Designing an antibody Fv against a Steinernema dynein light chain

The target was a dynein light chain from the nematode Steinernema, and the binder was an antibody Fv, a pair of heavy-chain and light-chain variable domains.

Target sequence: MADAHMSIVKSTLTPTQKSFAIQCASESLEMYANNKSQLYKRIAREFNDKFGSGWQCCSDSDVECDEAICLKMDSTNIVIFKRKK

Starting design: VH: QVQLVESGAEVKKPGSSVKVSCKASGGSSSSFTASWVRQAPGQGPEWMGGILPILGETKYAPKFQGRVTITADDFAGTVYMELSSLRSEDTAMYYCAKASSFESTPILYVWGKGTTVTVSS VL: QSVLTQPPSVSAAPGQKVTISCSGSSSNIGSRYVSWYQQLPGTAPKLLIYDDDFRPSGIPDRFSGSKSGTSATLGITGLQTGDEADYYCGTSDSSLGNSAVFGGGTKLTVL

This is the structural model for those sequences.
Amino acid sequence: MADAHMSIVKSTLTPTQKSFAIQCASESLEMYANNKSQLYKRIAREFNDKFGSGWQCCSDSDVECDEAICLKMDSTNIVIFKRKK
Amino acid sequence: QVQLVESGAEVKKPGSSVKVSCKASGGSSSSFTASWVRQAPGQGPEWMGGILPILGETKYAPKFQGRVTITADDFAGTVYMELSSLRSEDTAMYYCAKASSFESTPILYVWGKGTTVTVSS
Amino acid sequence: QSVLTQPPSVSAAPGQKVTISCSGSSSNIGSRYVSWYQQLPGTAPKLLIYDDDFRPSGIPDRFSGSKSGTSATLGITGLQTGDEADYYCGTSDSSLGNSAVFGGGTKLTVL
């Protein structure tokens, strides 16, 4: 139950970006649960294709989040963030 | 285990429309990114379009633009494909598939069993 | 008349190796991830390889994928009679509005 297992820990993203992040993360976890490096790469690629360059994705919940969303599903942290150039 | 079931087979006359439904069960969410793919007898698959229901966005292959409409009912866990102005060459097996991408290359990781649409006079 | 070109058929004996090619262009394979699908007779396609060379859970490691330039290749070793199927490459194409595209398919016969 992805919606019962996915929570937003922190977010500074727009509503559109937040909705896309939740859906993208949920679907990517269904595919890549046992391949975390590919999981984060795929999520970052989806965000860059949708919202323009500069988005990254990792597991580090301590990332400073000026433009970020921090999601948690079970034991998996998914942080989608934009670095300032 | 996600399963996708398309509505039953249909026989249609040229010039009419068909609307096929695809219901998901066992998935993590009732909203899901989907594609519709058809396969004519003896031919390879042909992507018709896809939908990202949570943002209300659709994408259609140029061949089907103007004839295909893909919609979703997230509460019912169902996506739909309507193909209008049917011709005999639209006779095919129609599949829905759960996709792991919308903006980049879709990965069709769960497929329905397919449903036949036959267009004949 | 897909933008992705596959040989119509390949064959080999049980236990042997076969490769199936998929030729595209810079607007698809050259810049996009490739998936491979297996379609056993009378069934829906099934995902075999994604992101050029990764296997979903349950796909044995005798199936492999690779990509070079604008061409992708599916490799199958230790052929079994149950591998007799149609095989399709798939990706997306920027010149077609980022539509998904499939190859025309390759029929594998295990002699």

The site was a largely helical surface running from target Thr16 to Lys50. It combined nonpolar and aromatic side chains (Phe20, Met31, Tyr32) with acids (Glu27, Glu30, Glu46, Asp49) and bases (Arg42, Arg45, Lys50). All structures and binding effects described here were computed rather than measured.

Numbering is sequential along each chain, with no antibody scheme applied, and "heavy-chain" and "light-chain" always denote the binder. Each mutant was built on and compared with the reference, the best design up to that point.

Mutant 1. With heavy-chain Phe102→Leu, predicted association with the target was on par with the reference. This CDR-H3 ring had only grazed target Glu46, and leucine made no lasting contact, so there was apparently little to lose.

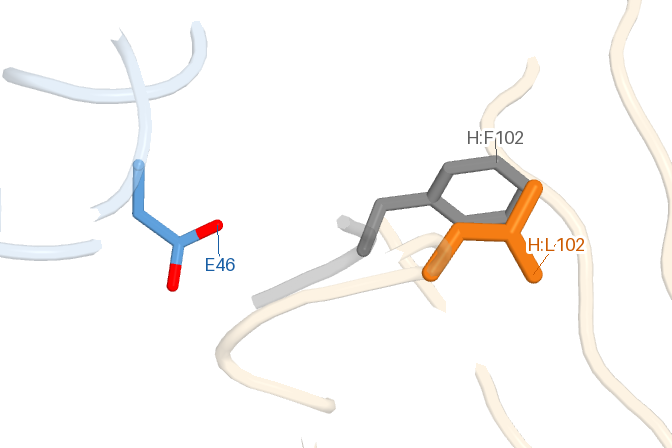
Heavy-chain Phe102→Leu beside target Glu46, with the old side chain in gray, the new one in orange and target residues in blue. Dashes in these pictures mark polar contacts in a single prediction; a bond that most other predictions lack is treated as absent in the text.

Mutant 2. Heavy-chain Ser101→Leu was predicted to be neutral for binding. The CDR-H3 serine had hydrogen-bonded to target Arg42 and Glu46, whereas leucine lay against Phe20, Cys24, Glu27 and Glu46. Trading polar bonds for packing seemed to come out even.

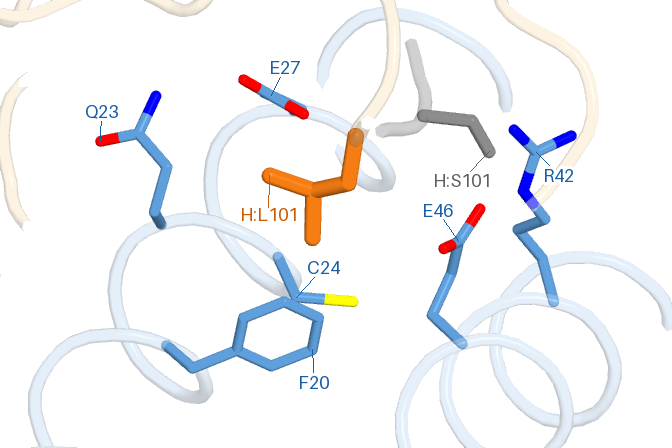
Heavy-chain Ser101→Leu with target Phe20, Cys24, Glu27, Arg42 and Glu46.

Mutant 3. The heavy-chain replacements Ser28→Trp, Ser101→Asn, Thr105→Arg and Tyr109→Trp were together predicted to weaken binding greatly. The old residues at 28 and 109 had hydrogen-bonded to target Glu30, while those at 101 and 105 met Arg42. The mutant could not be placed reliably on the target, so its contacts offered no explanation.

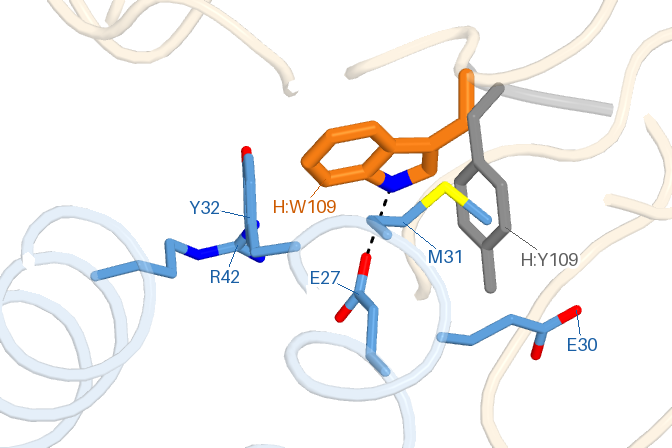
Heavy-chain Tyr109→Trp with target Glu30, Met31 and Tyr32.

Mutant 4. Heavy-chain Ser31→Thr kept predicted affinity at the reference level. A backbone hydrogen bond from this CDR-H1 position to target Gln23 faded to a marginal contact, suggesting that the bond contributed little.

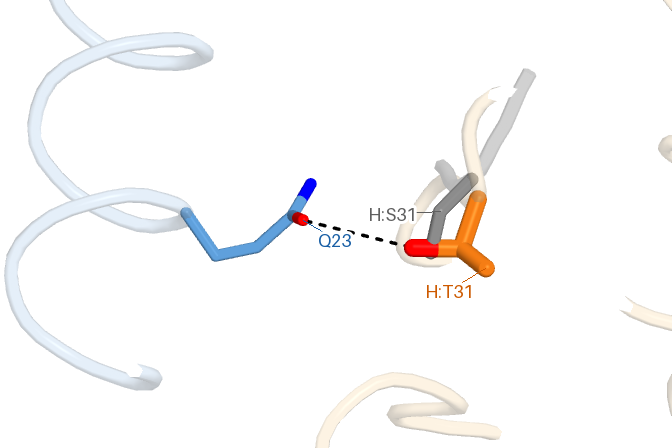
Heavy-chain Ser31→Thr beside target Gln23.

Mutant 5. For the binder carrying heavy-chain Ser28→Asp and light-chain Asp51→Thr, predicted association was disfavored. Position 28 lost its hydrogen bond to target Glu30 and merely brushed Met1 and Ala2. In CDR-L2, threonine gave up the aspartate's hydrogen bonds to target Tyr32 and Gln38 and its salt bridge to Arg42. Either loss could have been responsible.

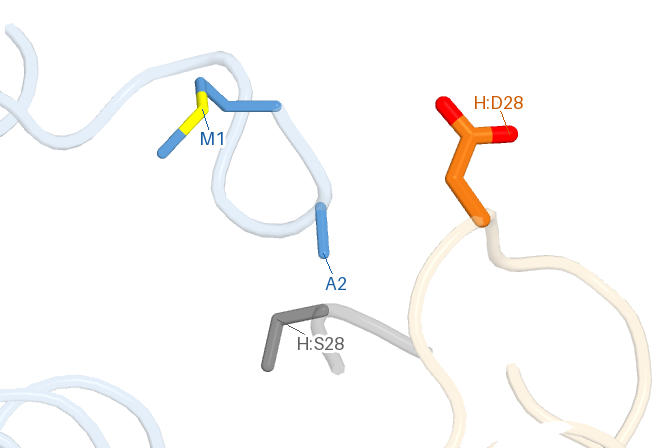
Heavy-chain Ser28→Asp near target Met1 and Ala2, with the old binder superimposed on the new pose.

Mutant 6. Heavy-chain Ser101→Gly was predicted to be favorable for binding and became the reference. Glycine lost the serine's hydrogen bonds to target Arg42 and Glu46, but the backbones of heavy-chain Phe102 and Ser104 now bonded to Glu46, and Ser104 also reached Arg42. The loop may have settled into a better fit, outweighing a lost salt bridge from light-chain Asp51 to target Arg42.

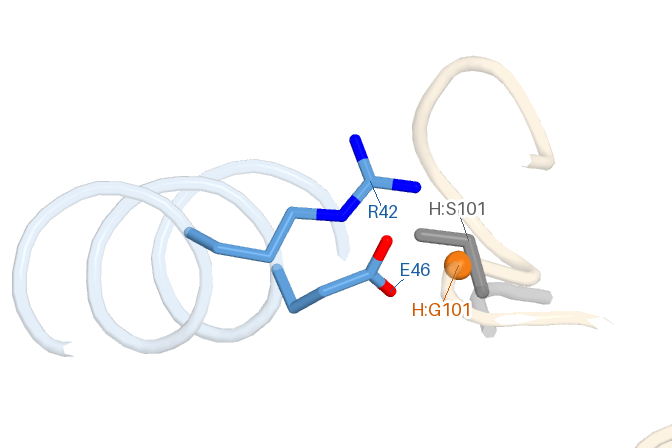
Heavy-chain Ser101→Gly with target Arg42 and Glu46.

Mutant 7. The CDR-H3 replacements heavy-chain Glu103→Tyr and Thr105→Asp were predicted to strengthen binding, and both were carried forward. Tyrosine surrendered a salt bridge to target Lys50 but spread across Phe20, Glu46, Asp49 and Lys50, removing a negative charge from beside two acids. Aspartate kept the backbone bond to target Arg42 and added salt bridges to Arg42 and Arg45. Light-chain Asp51 also regained its salt bridge. Both replacements suited their surroundings, but their contributions were not separated.

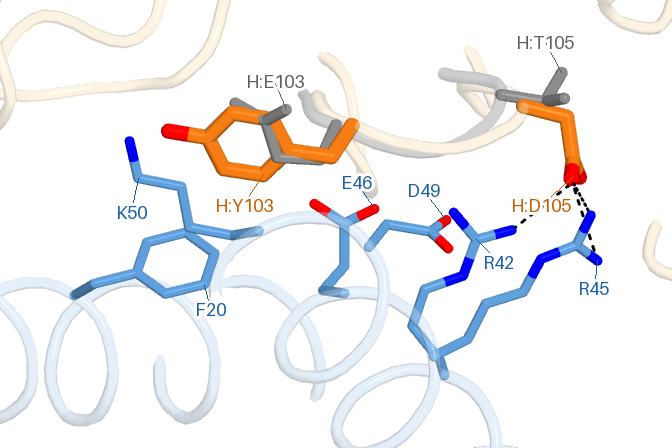
Heavy-chain Glu103→Tyr and Thr105→Asp with target Phe20, Arg42, Arg45, Glu46, Asp49 and Lys50.

Mutant 8. Heavy-chain Ser104→Arg with light-chain Tyr33→Ile held predicted affinity at baseline. Arginine exchanged hydrogen bonds to target Arg42 and Glu46 for a salt bridge to Asp49. In CDR-L1, isoleucine lost a hydrogen bond to target Gln38 and only skimmed Arg42. The new ion pair may simply have offset the losses.

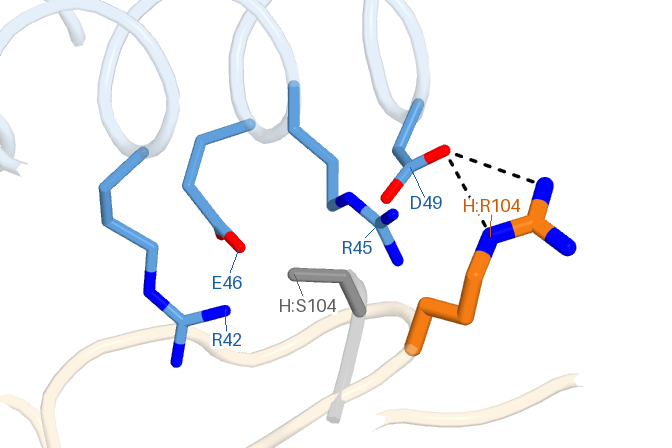
Heavy-chain Ser104→Arg with target Arg42, Arg45, Glu46 and Asp49.

Mutant 9. With light-chain Tyr33→Phe and Phe54→Trp, predicted association matched the reference. Removing the tyrosine hydroxyl broke the bond to target Gln38, which again appeared dispensable. Tryptophan rested against target Asn35 and Gln38 as phenylalanine had, finding no new partner for its larger ring.

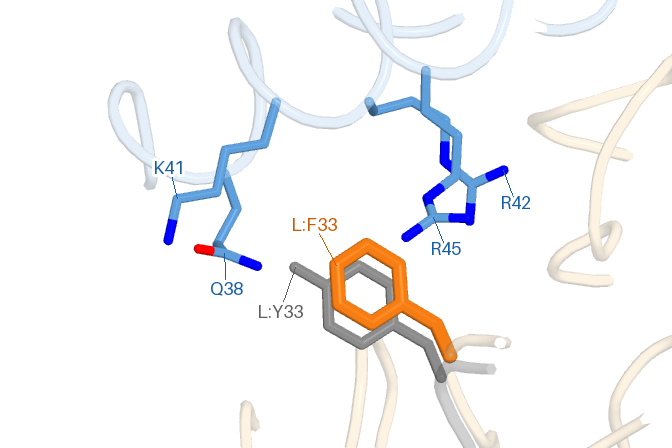
Light-chain Tyr33→Phe with target Gln38, Lys41, Arg42 and Arg45.

Mutant 10. Heavy-chain Ser104→Asp plus light-chain Arg32→Lys was neutral for predicted binding. Aspartate bonded to target Arg42 through its backbone, lost the bonds to Glu46 and sat near the like-charged Asp49. Neither residue at light-chain position 32 engaged the target steadily. The contacts did not explain why the repulsion was tolerated.

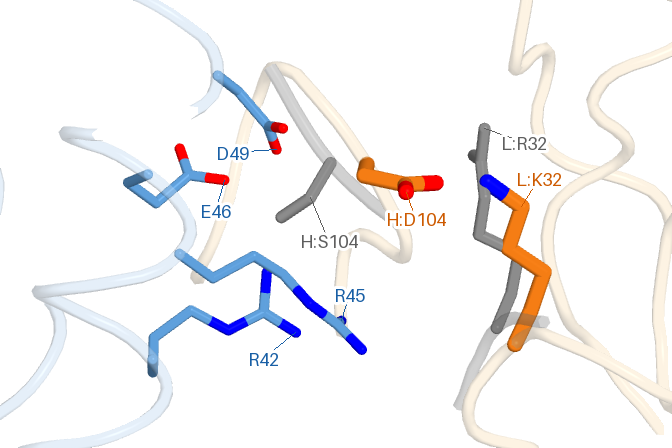
Heavy-chain Ser104→Asp and light-chain Arg32→Lys with target Arg42, Arg45, Glu46 and Asp49.

Mutant 11. Heavy-chain Ser31→Val in CDR-H1 and Ile107→Tyr in CDR-H3 left predicted binding as it was. Valine preserved the bond to target Gln23, which ran through the backbone. Tyrosine still contacted target Met31 and Arg42 but no longer Tyr32, so the added bulk brought no evident benefit.

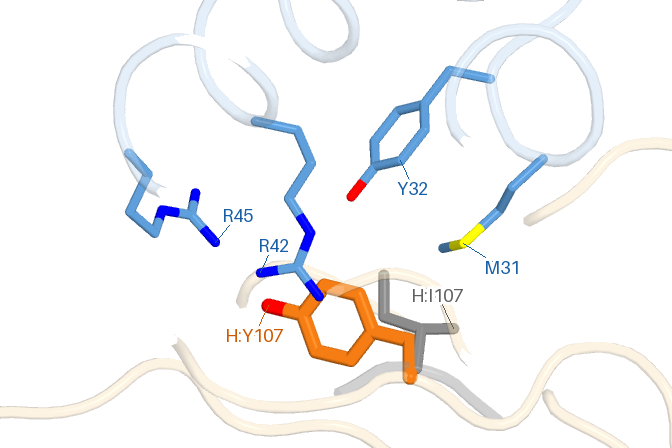
Heavy-chain Ile107→Tyr with target Met31, Tyr32, Arg42 and Arg45.

Mutant 12. Against the reference, heavy-chain Ser100→Ile kept predicted affinity unchanged. The CDR-H3 serine had touched target Met31 and made a backbone bond to Arg42. Isoleucine lost that bond but reached across Glu27, Ser28, Met31, Tyr32 and Arg42. Broader contact did not by itself improve the prediction.

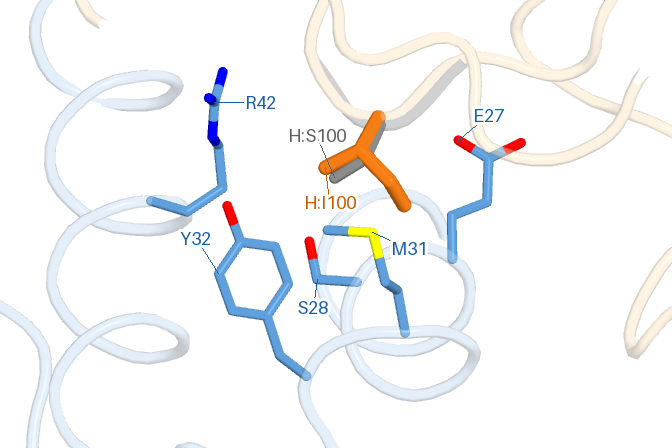
Heavy-chain Ser100→Ile with target Glu27, Ser28, Met31, Tyr32 and Arg42.

Mutant 13. For heavy-chain Tyr103→Gln with light-chain Phe54→His, predicted association was strongly disfavored. Glutamine kept the backbone bond to target Glu46 and still met Phe20, Asp49 and Lys50, but no longer leaned on Glu46. Histidine retained target Gln38 and lost Asn35. Both were smaller and more polar than the residues they replaced, though the modest contact changes hardly accounted for so large a drop.

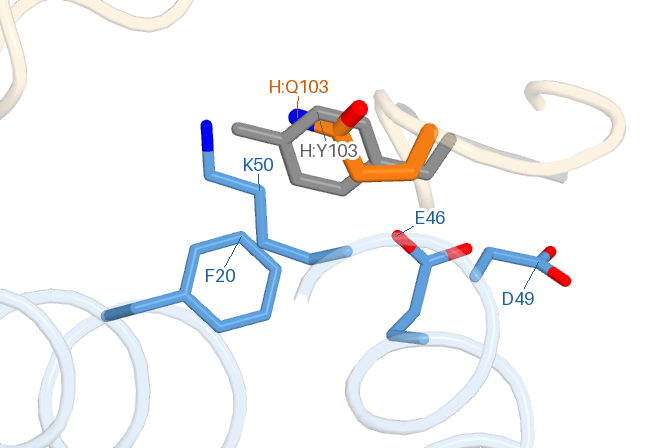
Heavy-chain Tyr103→Gln with target Phe20, Glu46, Asp49 and Lys50.

Mutant 14. Heavy-chain Ile54→Val, Ser100→Ile and Gly101→Trp with light-chain Tyr33→Ile were favorable for predicted binding, and all four entered the reference. Where glycine had made scant contact, tryptophan nestled among target Ser28, Tyr32, Arg42, Ile43 and Glu46 and hydrogen-bonded to Tyr32. The heavy-chain isoleucine covered target Ser28, Met31 and Tyr32, the CDR-H2 valine added Ser19 to its Gln23 contact, and the light-chain isoleucine lay along Arg42 and Arg45. Both isoleucines had appeared in neutral mutants, making the indole, with its broad face and hydrogen-bond donor, a plausible but unproven source of the gain.

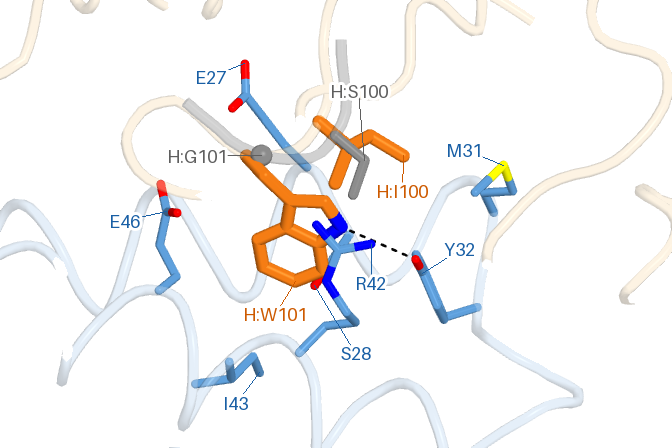
Heavy-chain Gly101→Trp and Ser100→Ile with target Ser28, Met31, Tyr32, Arg42, Ile43 and Glu46.

Mutant 15. The heavy-chain replacements Ser30→Gly, Phe102→His, Ser104→Ala and Tyr109→Phe were predicted to weaken binding sharply. Position 30 had no stable contact before or after. Histidine lost the backbone bond to target Glu46, alanine lost the bonds to Arg42 and Glu46, and phenylalanine, lacking a hydroxyl, left Glu30 for Met31. Heavy-chain Thr33 also released target Glu27. The cumulative loss of hydrogen bonds was the likely cost.

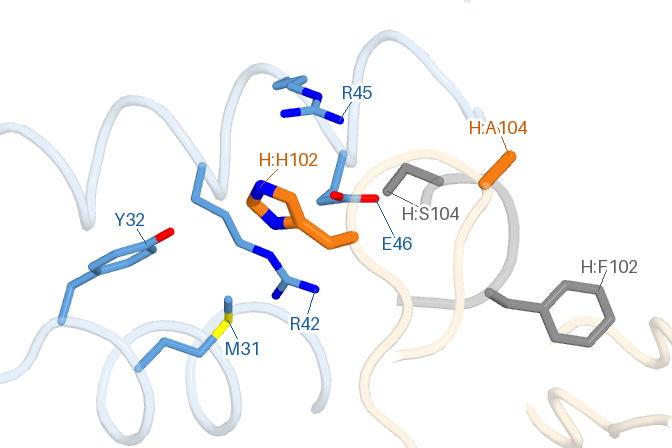
Heavy-chain Ser104→Ala and Phe102→His with target Arg42, Arg45 and Glu46, the old binder being superimposed on the new pose.

Mutant 16. Heavy-chain Tyr103→Met with Ser104→Glu lowered predicted affinity. Methionine kept most of the tyrosine's contacts but lost target Phe20. Glutamate formed a salt bridge to target Arg45, but lost the bonds to Glu46 and pressed against Asp49. Since aspartate had been tolerated there, repulsion alone was a doubtful explanation, and loss of the ring may have mattered.

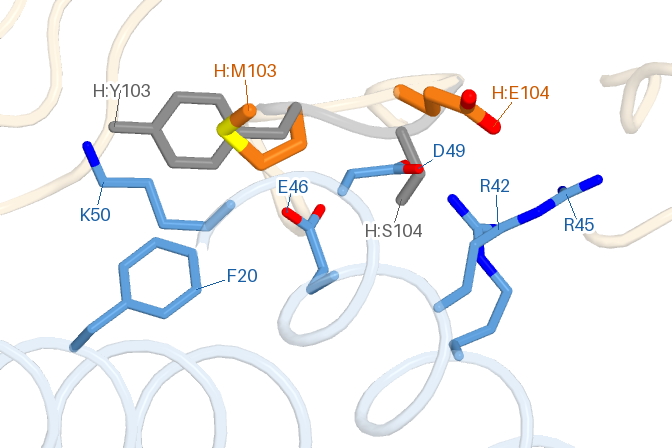
Heavy-chain Ser104→Glu and Tyr103→Met with target Phe20, Arg45, Glu46, Asp49 and Lys50.

Mutant 17. With heavy-chain Thr33→Ser, Leu55→Phe and Tyr109→Lys and light-chain Tyr50→Ser, predicted association fell far below the reference. Position 33 lost its hydrogen bonds to target Glu27. Lysine met target Met31 instead of pairing with Glu30, and the light-chain framework serine largely gave up the tyrosine's hold on Met31, Tyr32 and Asn35. Phenylalanine added target Lys50 to the Thr16 and Phe20 contacts, apparently too little to compensate.

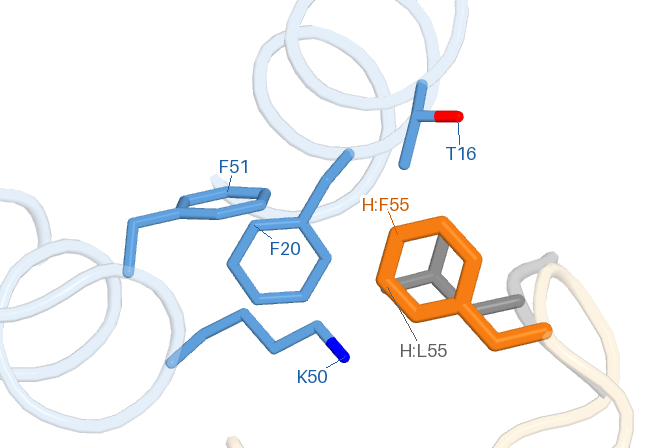
Heavy-chain Leu55→Phe with target Thr16, Phe20, Lys50 and Phe51.

Mutant 18. Heavy-chain Tyr103→Phe with light-chain Asp51→Tyr was highly unfavorable for predicted binding. Phenylalanine kept only target Lys50 among the former partners. The new tyrosine lay against target Gln38 and Lys41, forfeiting the hydrogen bonds to Tyr32 and Gln38 and the salt bridge to Arg42. Both positions lost much, so neither could be singled out.

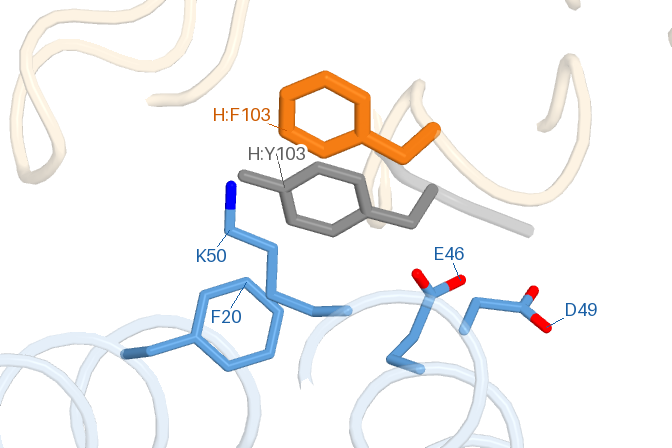
Heavy-chain Tyr103→Phe with target Phe20, Glu46, Asp49 and Lys50.

The best design overall was mutant 14, predicted to bind far better than the start, with a confidently modelled interface. Relative to the start, it carried heavy-chain Ile54→Val, Ser100→Ile, Ser101→Trp, Glu103→Tyr and Thr105→Asp, and light-chain Tyr33→Ile.

Final design: VH: QVQLVESGAEVKKPGSSVKVSCKASGGSSSSFTASWVRQAPGQGPEWMGGILPVLGETKYAPKFQGRVTITADDFAGTVYMELSSLRSEDTAMYYCAKAIWFYSDPILYVWGKGTTVTVSS VL: QSVLTQPPSVSAAPGQKVTISCSGSSSNIGSRIVSWYQQLPGTAPKLLIYDDDFRPSGIPDRFSGSKSGTSATLGITGLQTGDEADYYCGTSDSSLGNSAVFGGGTKLTVL

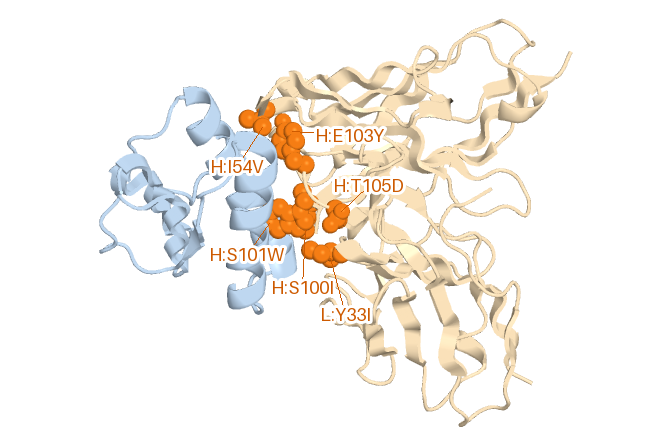
The final complex, with the target in pale blue, the binder in pale orange and side chains that differ from the start as orange spheres.

The predictions favored a CDR-H3 that combined aromatic packing with matched charge: heavy-chain Trp101 between target Tyr32 and Ile43, Tyr103 across Phe20 and Lys50, and Asp105 beside Arg42 and Arg45. Nonpolar heavy-chain residues covered target Met31 and Tyr32 from positions 100 and 107, and the region around Phe20 from 52, 54 and 55. Polar anchors completed the interface: heavy-chain Thr33 to target Glu27, Glu57 to Lys50, Lys98 and Tyr109 to Glu30, and light-chain Asp51 to Tyr32, Gln38 and Arg42, next to the ring of light-chain Tyr50.

The predictions argued against replacing heavy-chain Tyr103, heavy-chain Tyr109 or light-chain Asp51, or stripping several hydrogen bonds at once. Every such mutant fared worse, although each carried multiple replacements. Heavy-chain position 31 and light-chain position 33 were more forgiving, and extra bulk or a new salt bridge did not by itself ensure a predicted gain.